Student: What surface does this minibinder cover on the HTH gntR-type domain-containing protein from Bacillales?

The target sequence is: MDRIRDRIYDRLRADILELRLEPGRYLSEKELTDMLGVSRSPLREALVRLAQEELIETVPQKGSFVSRIDRRHVEEARFVREALETAIVREACRQSSRELSLTLKNLISLQELAASEHNLSRFLDIDDEFHRAIAYACGKQRTWRLLQQMNTHYYRLRRLRLSDDPDWMIILEQHRGIADAIAARDAERAERLMKEHLGRMLIEIGTLAAKYPHYFA

The 65-residue starting binder is: RILTPKEKLFKANLEYFYNFAKKLHDEDVADYKASGIDDGKKAQLLKDLQDFLDELQRHIDAIDA

Folding the sequences together gives this model.
Amino acid sequence: MDRIRDRIYDRLRADILELRLEPGRYLSEKELTDMLGVSRSPLREALVRLAQEELIETVPQKGSFVSRIDRRHVEEARFVREALETAIVREACRQSSRELSLTLKNLISLQELAASEHNLSRFLDIDDEFHRAIAYACGKQRTWRLLQQMNTHYYRLRRLRLSDDPDWMIILEQHRGIADAIAARDAERAERLMKEHLGRMLIEIGTLAAKYPHYFA
Amino acid sequence: RILTPKEKLFKANLEYFYNFAKKLHDEDVADYKASGIDDGKKAQLLKDLQDFLDELQRHIDAIDA
């Protein structure tokens, strides 16, 4: 019944998270209604939902803007990701299967191909699926969905950092190490490698903020 | 045969992975063919991905058997 509003929300959310609508950008309702072919009412409803997720900032008498990346939000997301995903990989080691190993190896091969073509969007879609697959394999579907709710600024930072730094091979090496540790049922190694992997995205965040000062809050 | 709830979840997870990987793989194959570029490393990666998809399909089929 409200499928138009949901489509607008989904489209704009993806555009914001993928930096097609960059942090700090003014959101002209006229441009958006023209671009999306929609009226203002369902657009405004979608913008309210995005504001509730801290992806949009409404400034009285100035309008709506894509929120800037908040470093504190990113650090808290990393904190939660680290705590939960290290526990998830320990559980995945206990429940390791040939099917999980095959899935992770396939995803790493797909991600390697995306990297060789510098296809950032595909690289990141596969990156997310790598982590999701581990969580789902050990029955942590609800835990994974909770993590997605907390990652909105983290995902934008991640995309910005990887678009600025074209060497993605360390991520592939980290994924290979994690998959190998799971296949070997080596919970301590899997936990250590996951912790190192998740912490990497915040390395040199100050340098990135200096380079893109108007993208950061 | 009738699958247990655990087997149904396991099968659904594998089917999701298969469909995700197959979509990306088919796009990569189409892009490679359209490029006209002969790249032995890329061709081998695409072959390996097809083999993985074929094996994953076998695992999925075995759950129903």

Tutor: It covers a helical face where the target's nonpolar Leu102, Leu107, Leu110, Leu113 and Ile126 lie among charged residues such as Arg98, Glu99, Glu117, Arg122 and Glu129. Two binder helices rest against it. All structures and binding effects here are predictions from computer-built interfaces, not measurements. Each variant is compared with the parent sequence, meaning the best design so far.

Student: What does Leu45 to Lys do on the binder's second helix?

Tutor: Predicted affinity is about unchanged. Leucine has no steady target contact, while lysine forms a salt bridge with target Glu112 and rests against Leu113. The cost of taking those charges partly out of water may offset their attraction.

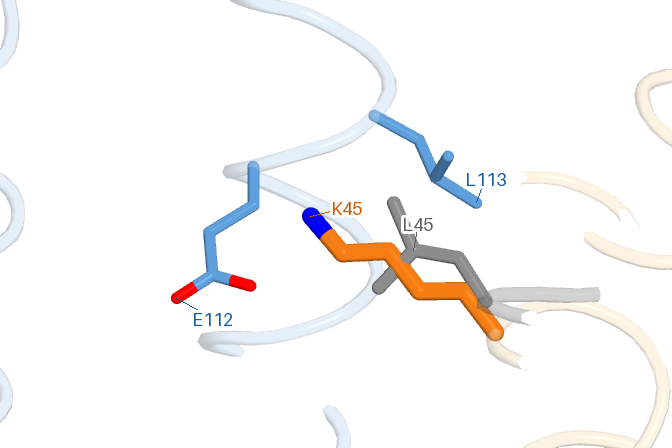
Binder Leu45 to Lys near target Glu112 and Leu113, with the old side chain gray, the new one orange and target residues blue. The close-ups each come from a single predicted structure, whose polar contacts are dashed; the description keeps to bonds found in a majority of the models.

Student: And Asn13 to Leu, on the first helix?

Tutor: The predicted effect is negative. Asparagine lies against target Tyr136 and hydrogen bonds to its backbone. Leucine's side chain cannot make that bond, which may matter, though this variant has no reliable modelled placement.

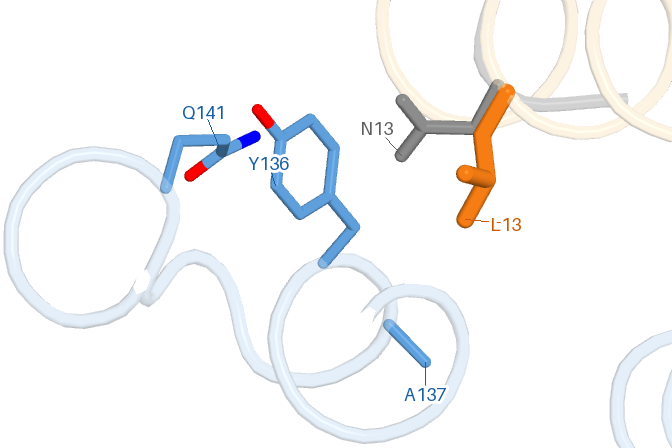
Binder Asn13 to Leu, with target Tyr136, Ala137 and Gln141.

Student: What about Tyr16 to His, a turn further along?

Tutor: It comes out about level in the prediction. Tyrosine leans on target Glu129 and Arg132; histidine hydrogen bonds to both and still lies against Arg132. The smaller polar ring seems a fair exchange, and the parent sequence stays.

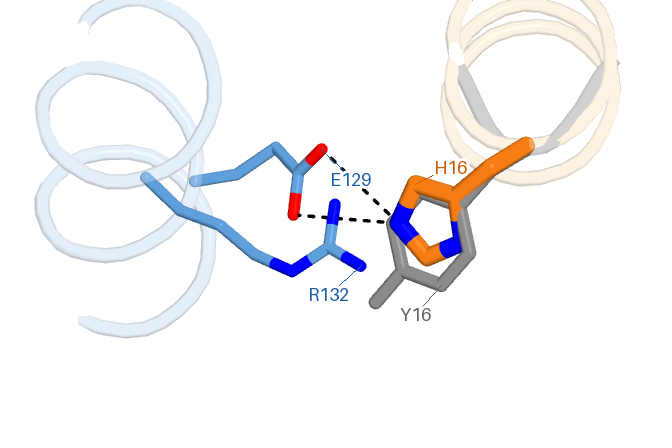
Binder Tyr16 to His beside target Glu129 and Arg132.

Student: How does Leu49 to Phe fare on the second helix?

Tutor: It is expected to hurt. Leucine fits against target Ser109 and Leu110. An aromatic ring may be too bulky there, but its contacts cannot be predicted with confidence.

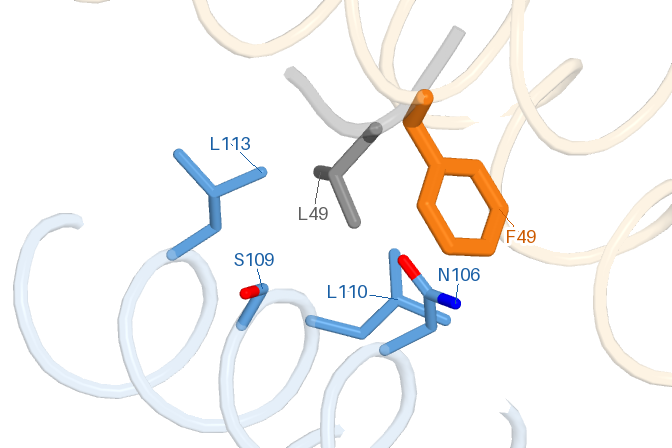
Binder Leu49 to Phe among target Asn106, Ser109, Leu110 and Leu113.

Student: What happens with Leu24 to Asn on the first helix?

Tutor: Predicted affinity falls. Leucine contacts target Ile126 and Arg122, with a backbone hydrogen bond to the latter. No dependable arrangement emerges for asparagine, but a polar amide is probably poor cover for nonpolar Ile126.

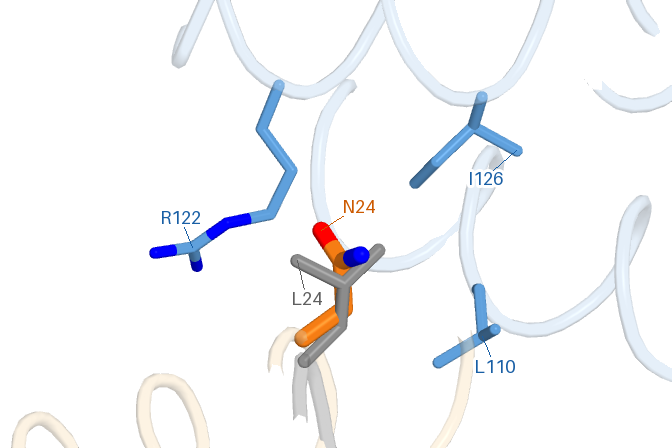
Binder Leu24 to Asn, with target Leu110, Arg122 and Ile126.

Student: And Ala21 to Asn, on the same helix?

Tutor: This variant comes out behind in the prediction. Alanine only grazes target Asn106 and Leu110. Asparagine's placement is uncertain; it may add bulk and polarity where there is little room.

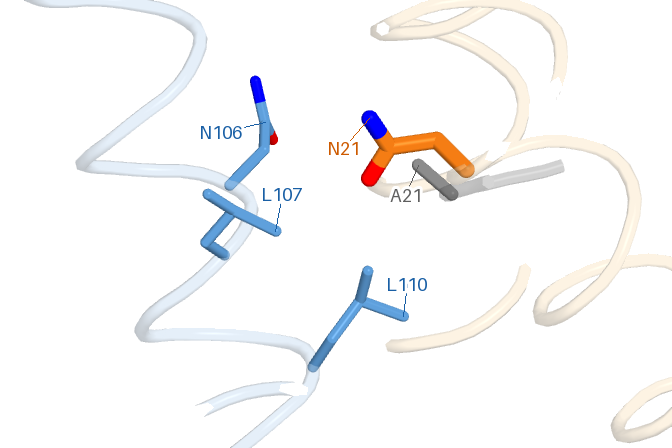
Binder Ala21 to Asn near target Asn106, Leu107 and Leu110.

Student: What does Ala21 to Ile do?

Tutor: Its predicted effect is also negative, and no trustworthy structure shows what replaces alanine's light contacts. Isoleucine is nonpolar, so size looks a likelier shared problem than polarity.

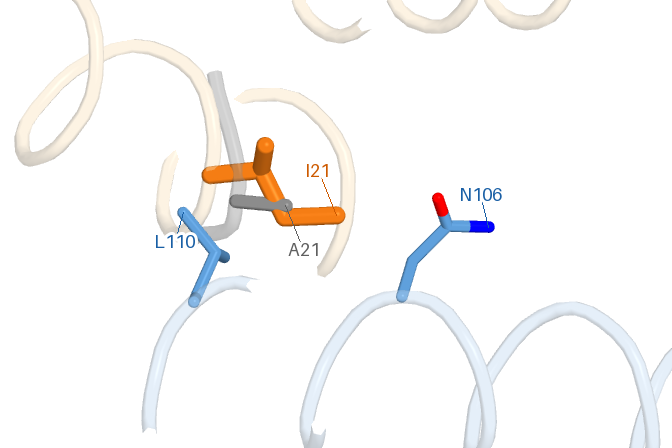
Binder Ala21 to Ile beside target Asn106 and Leu110.

Student: What about Asp28 to Val, further along that helix?

Tutor: Predicted affinity drops. Aspartate touches target Leu113 and forms a salt bridge with Arg122, though it sits near the like-charged Glu117. Valine's contacts are unresolved, but losing the bridge plausibly costs more than relieving the repulsion gains.

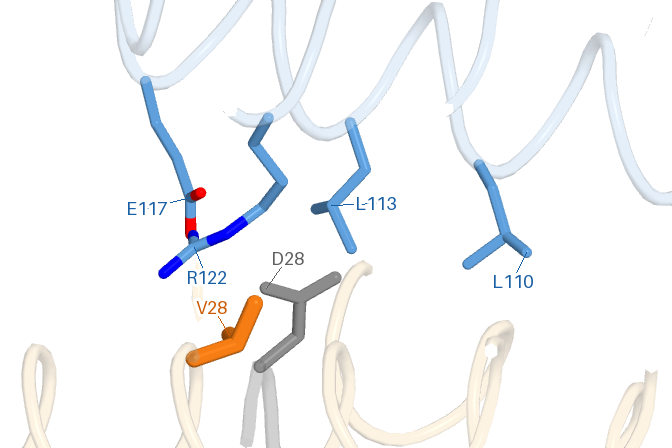
Binder Asp28 to Val, with target Leu110, Leu113, Glu117 and Arg122.

Student: How does Ala21 to Tyr compare?

Tutor: It is expected to hurt. Where alanine just brushes the target, a large ring could push the helices away, although the complex is too uncertain to confirm that.

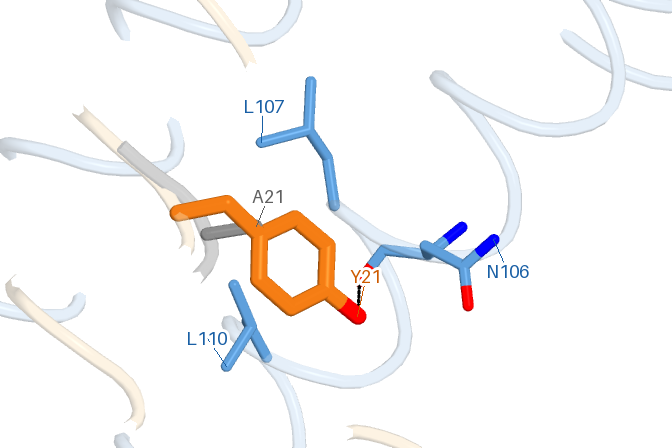
Binder Ala21 to Tyr near target Asn106, Leu107 and Leu110.

Student: And Leu49 to Ile?

Tutor: Predicted affinity rises sharply, and this variant becomes the parent sequence. Isoleucine meets the same target residues as leucine, Ser109 and Leu110. Elsewhere, binder Leu45 now reaches target Glu112, and binder Leu53 reaches target Asn106. Branching closer to the backbone may seat the second helix better without phenylalanine's bulk, though the contacts do not fully explain so large a gain.

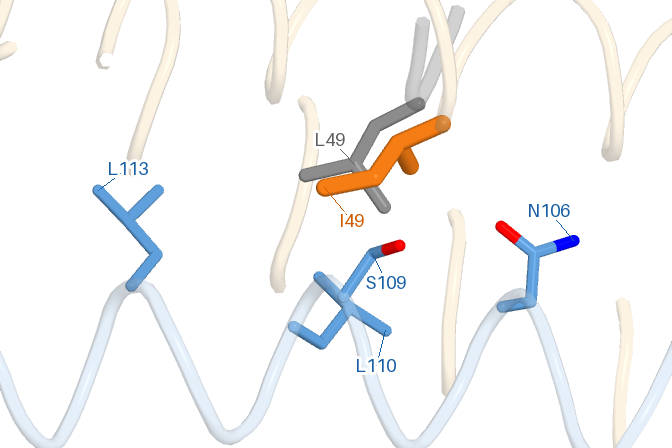
Binder Leu49 to Ile among target Asn106, Ser109, Leu110 and Leu113.

Student: With Ile49 in place, what does Ala21 to Leu do?

Tutor: It comes out far behind in the prediction. Alanine skims target Leu110, while the leucine variant has no convincing placement. With Asn, Ile and Tyr also unfavorable, I infer that this position needs to be small.

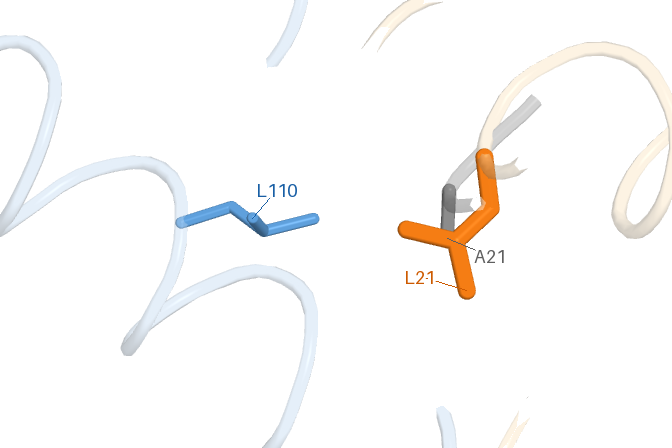
Binder Ala21 to Leu beside target Leu110.

Student: What about Asp28 to Leu?

Tutor: The modelled interface deteriorates. Leucine rests on target Leu113 and Arg122 but gives up aspartate's salt bridge. Binder Asp31 pairs with Arg122 instead, close to the negative target Glu117, and binder Leu53 loses target Asn106. Together with valine, this suggests that nonpolar contact cannot replace the charge at position 28.

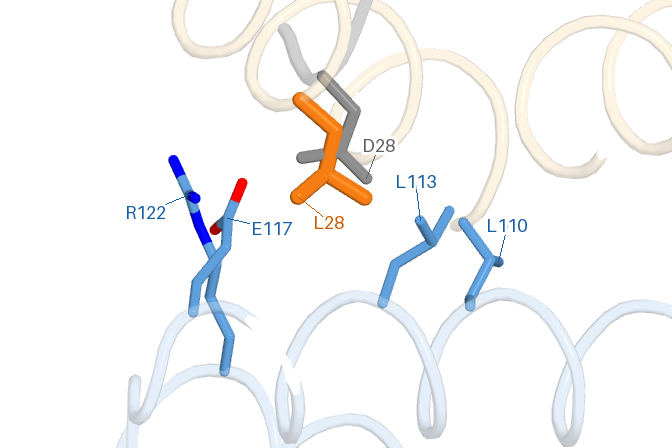
Binder Asp28 to Leu, with target Leu110, Leu113, Glu117 and Arg122.

Student: How does Phe52 to Asn fare on the second helix?

Tutor: It is expected to help, and it joins Ile49 in the parent sequence. Phenylalanine lies against target Lys105 and Asn106; asparagine touches Leu102 and Asn106 and hydrogen bonds to the latter. Pairing two amides probably suits this partly polar spot. Meanwhile, binder Phe17 trades target Asn106 and Leu107 for Ala133, and binder Leu53 leaves Asn106, so the bond may be only part of the reason.

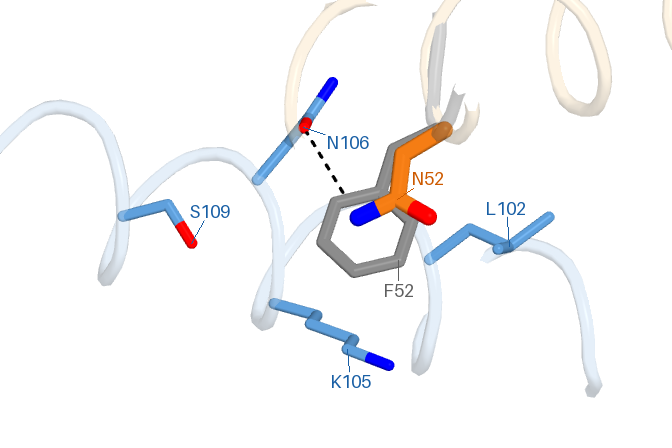
Binder Phe52 to Asn among target Leu102, Lys105, Asn106 and Ser109.

Student: And Tyr16 to Lys?

Tutor: The predicted effect is roughly neutral, so tyrosine stays. Its contacts with target Glu129 and Arg132 give way to a lysine lying against Tyr136, near the positive Arg132. With histidine also tolerated, this position appears permissive.

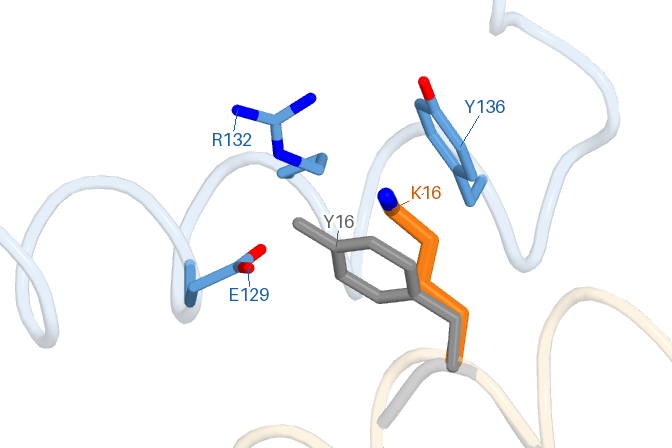
Binder Tyr16 to Lys, with target Glu129, Arg132 and Tyr136.

Student: What does Asp31 to Lys do on the first helix?

Tutor: The modelled interface improves, and the substitution is carried forward. In the parent sequence, aspartate has no lasting target contact. Lysine lies along target Glu117 and forms a salt bridge with it, while binder Ile49 gains contact with target Asn106. The attraction apparently outweighs having the target's positive Arg122 nearby.

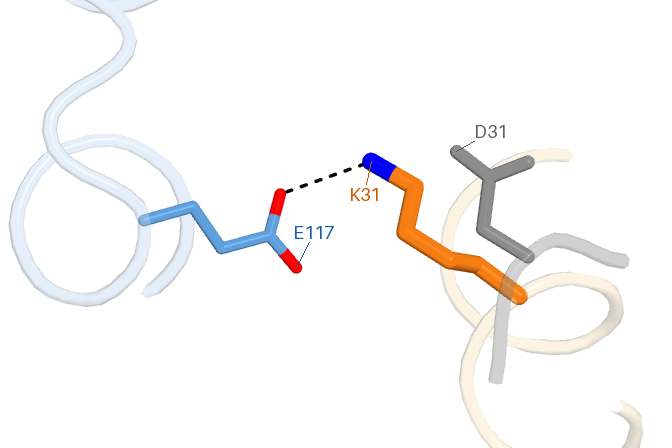
Binder Asp31 to Lys beside target Glu117.

Student: What about Leu56 to His on the second helix?

Tutor: Predicted affinity falls. Leucine covers target Glu99 and Leu102, whereas histidine meets Thr103. Other contacts shift: binder Asn52 moves from target Leu102 to Lys105, binder Ile49 loses target Asn106, and binder Tyr16 loses a hydrogen bond to target Arg132. Although binder His59 picks up Leu102, a polar ring at 56 seems a poorer fit beside that nonpolar residue.

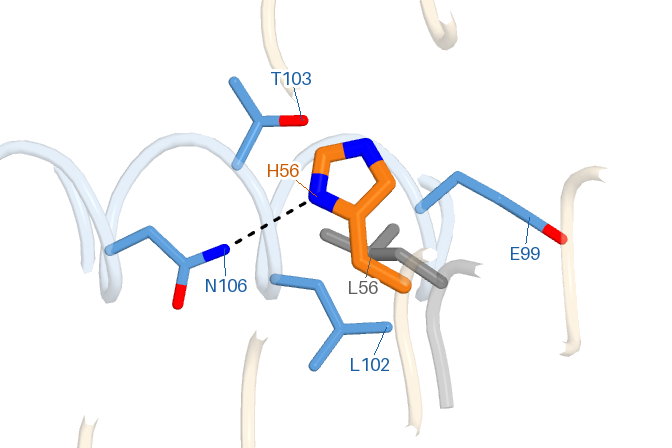
Binder Leu56 to His among target Glu99, Leu102, Thr103 and Asn106.

Student: Which design is best overall?

Tutor: The one combining Leu49 to Ile, Phe52 to Asn and Asp31 to Lys. It comes out far ahead of the start in the prediction, with a confidently modelled interface.

Its sequence is: RILTPKEKLFKANLEYFYNFAKKLHDEDVAKYKASGIDDGKKAQLLKDIQDNLDELQRHIDAIDA

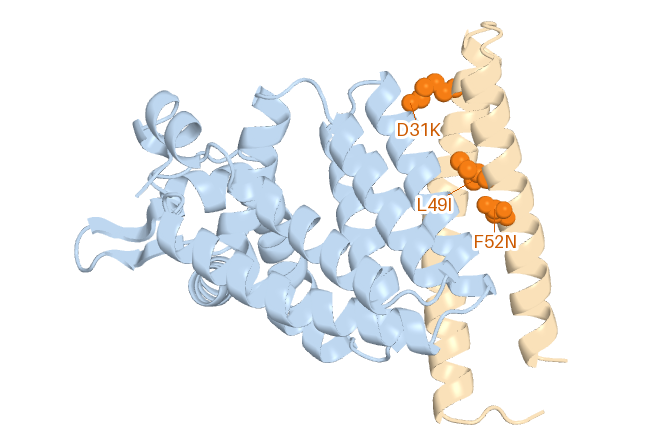
The final complex, with the target pale blue, the binder pale orange and its substituted Lys31, Ile49 and Asn52 as orange spheres.

Student: So what does this target want from a binder?

Tutor: The predictions favor a closely fitted nonpolar center: binder Ile49 against target Ser109 and Leu110, binder Leu24 against target Leu110 and Ile126, and binder Leu56 against target Leu102, with a small alanine at position 21. The binder's Phe17 and Phe20 also cover this face, though no variant tests them.

Around that center, they favor matched polar partners: binder Asn52 with target Asn106, binder Asn13 with target Tyr136, a negative binder Asp28 with target Arg122, and a positive binder Lys31 with target Glu117. Binder position 16 tolerates several side chains, and an added salt bridge at 45 brings no clear predicted gain. On the binder, the predictions argue against enlarging position 21, putting phenylalanine at 49, making 24 or 56 polar, or making 13 or 28 nonpolar.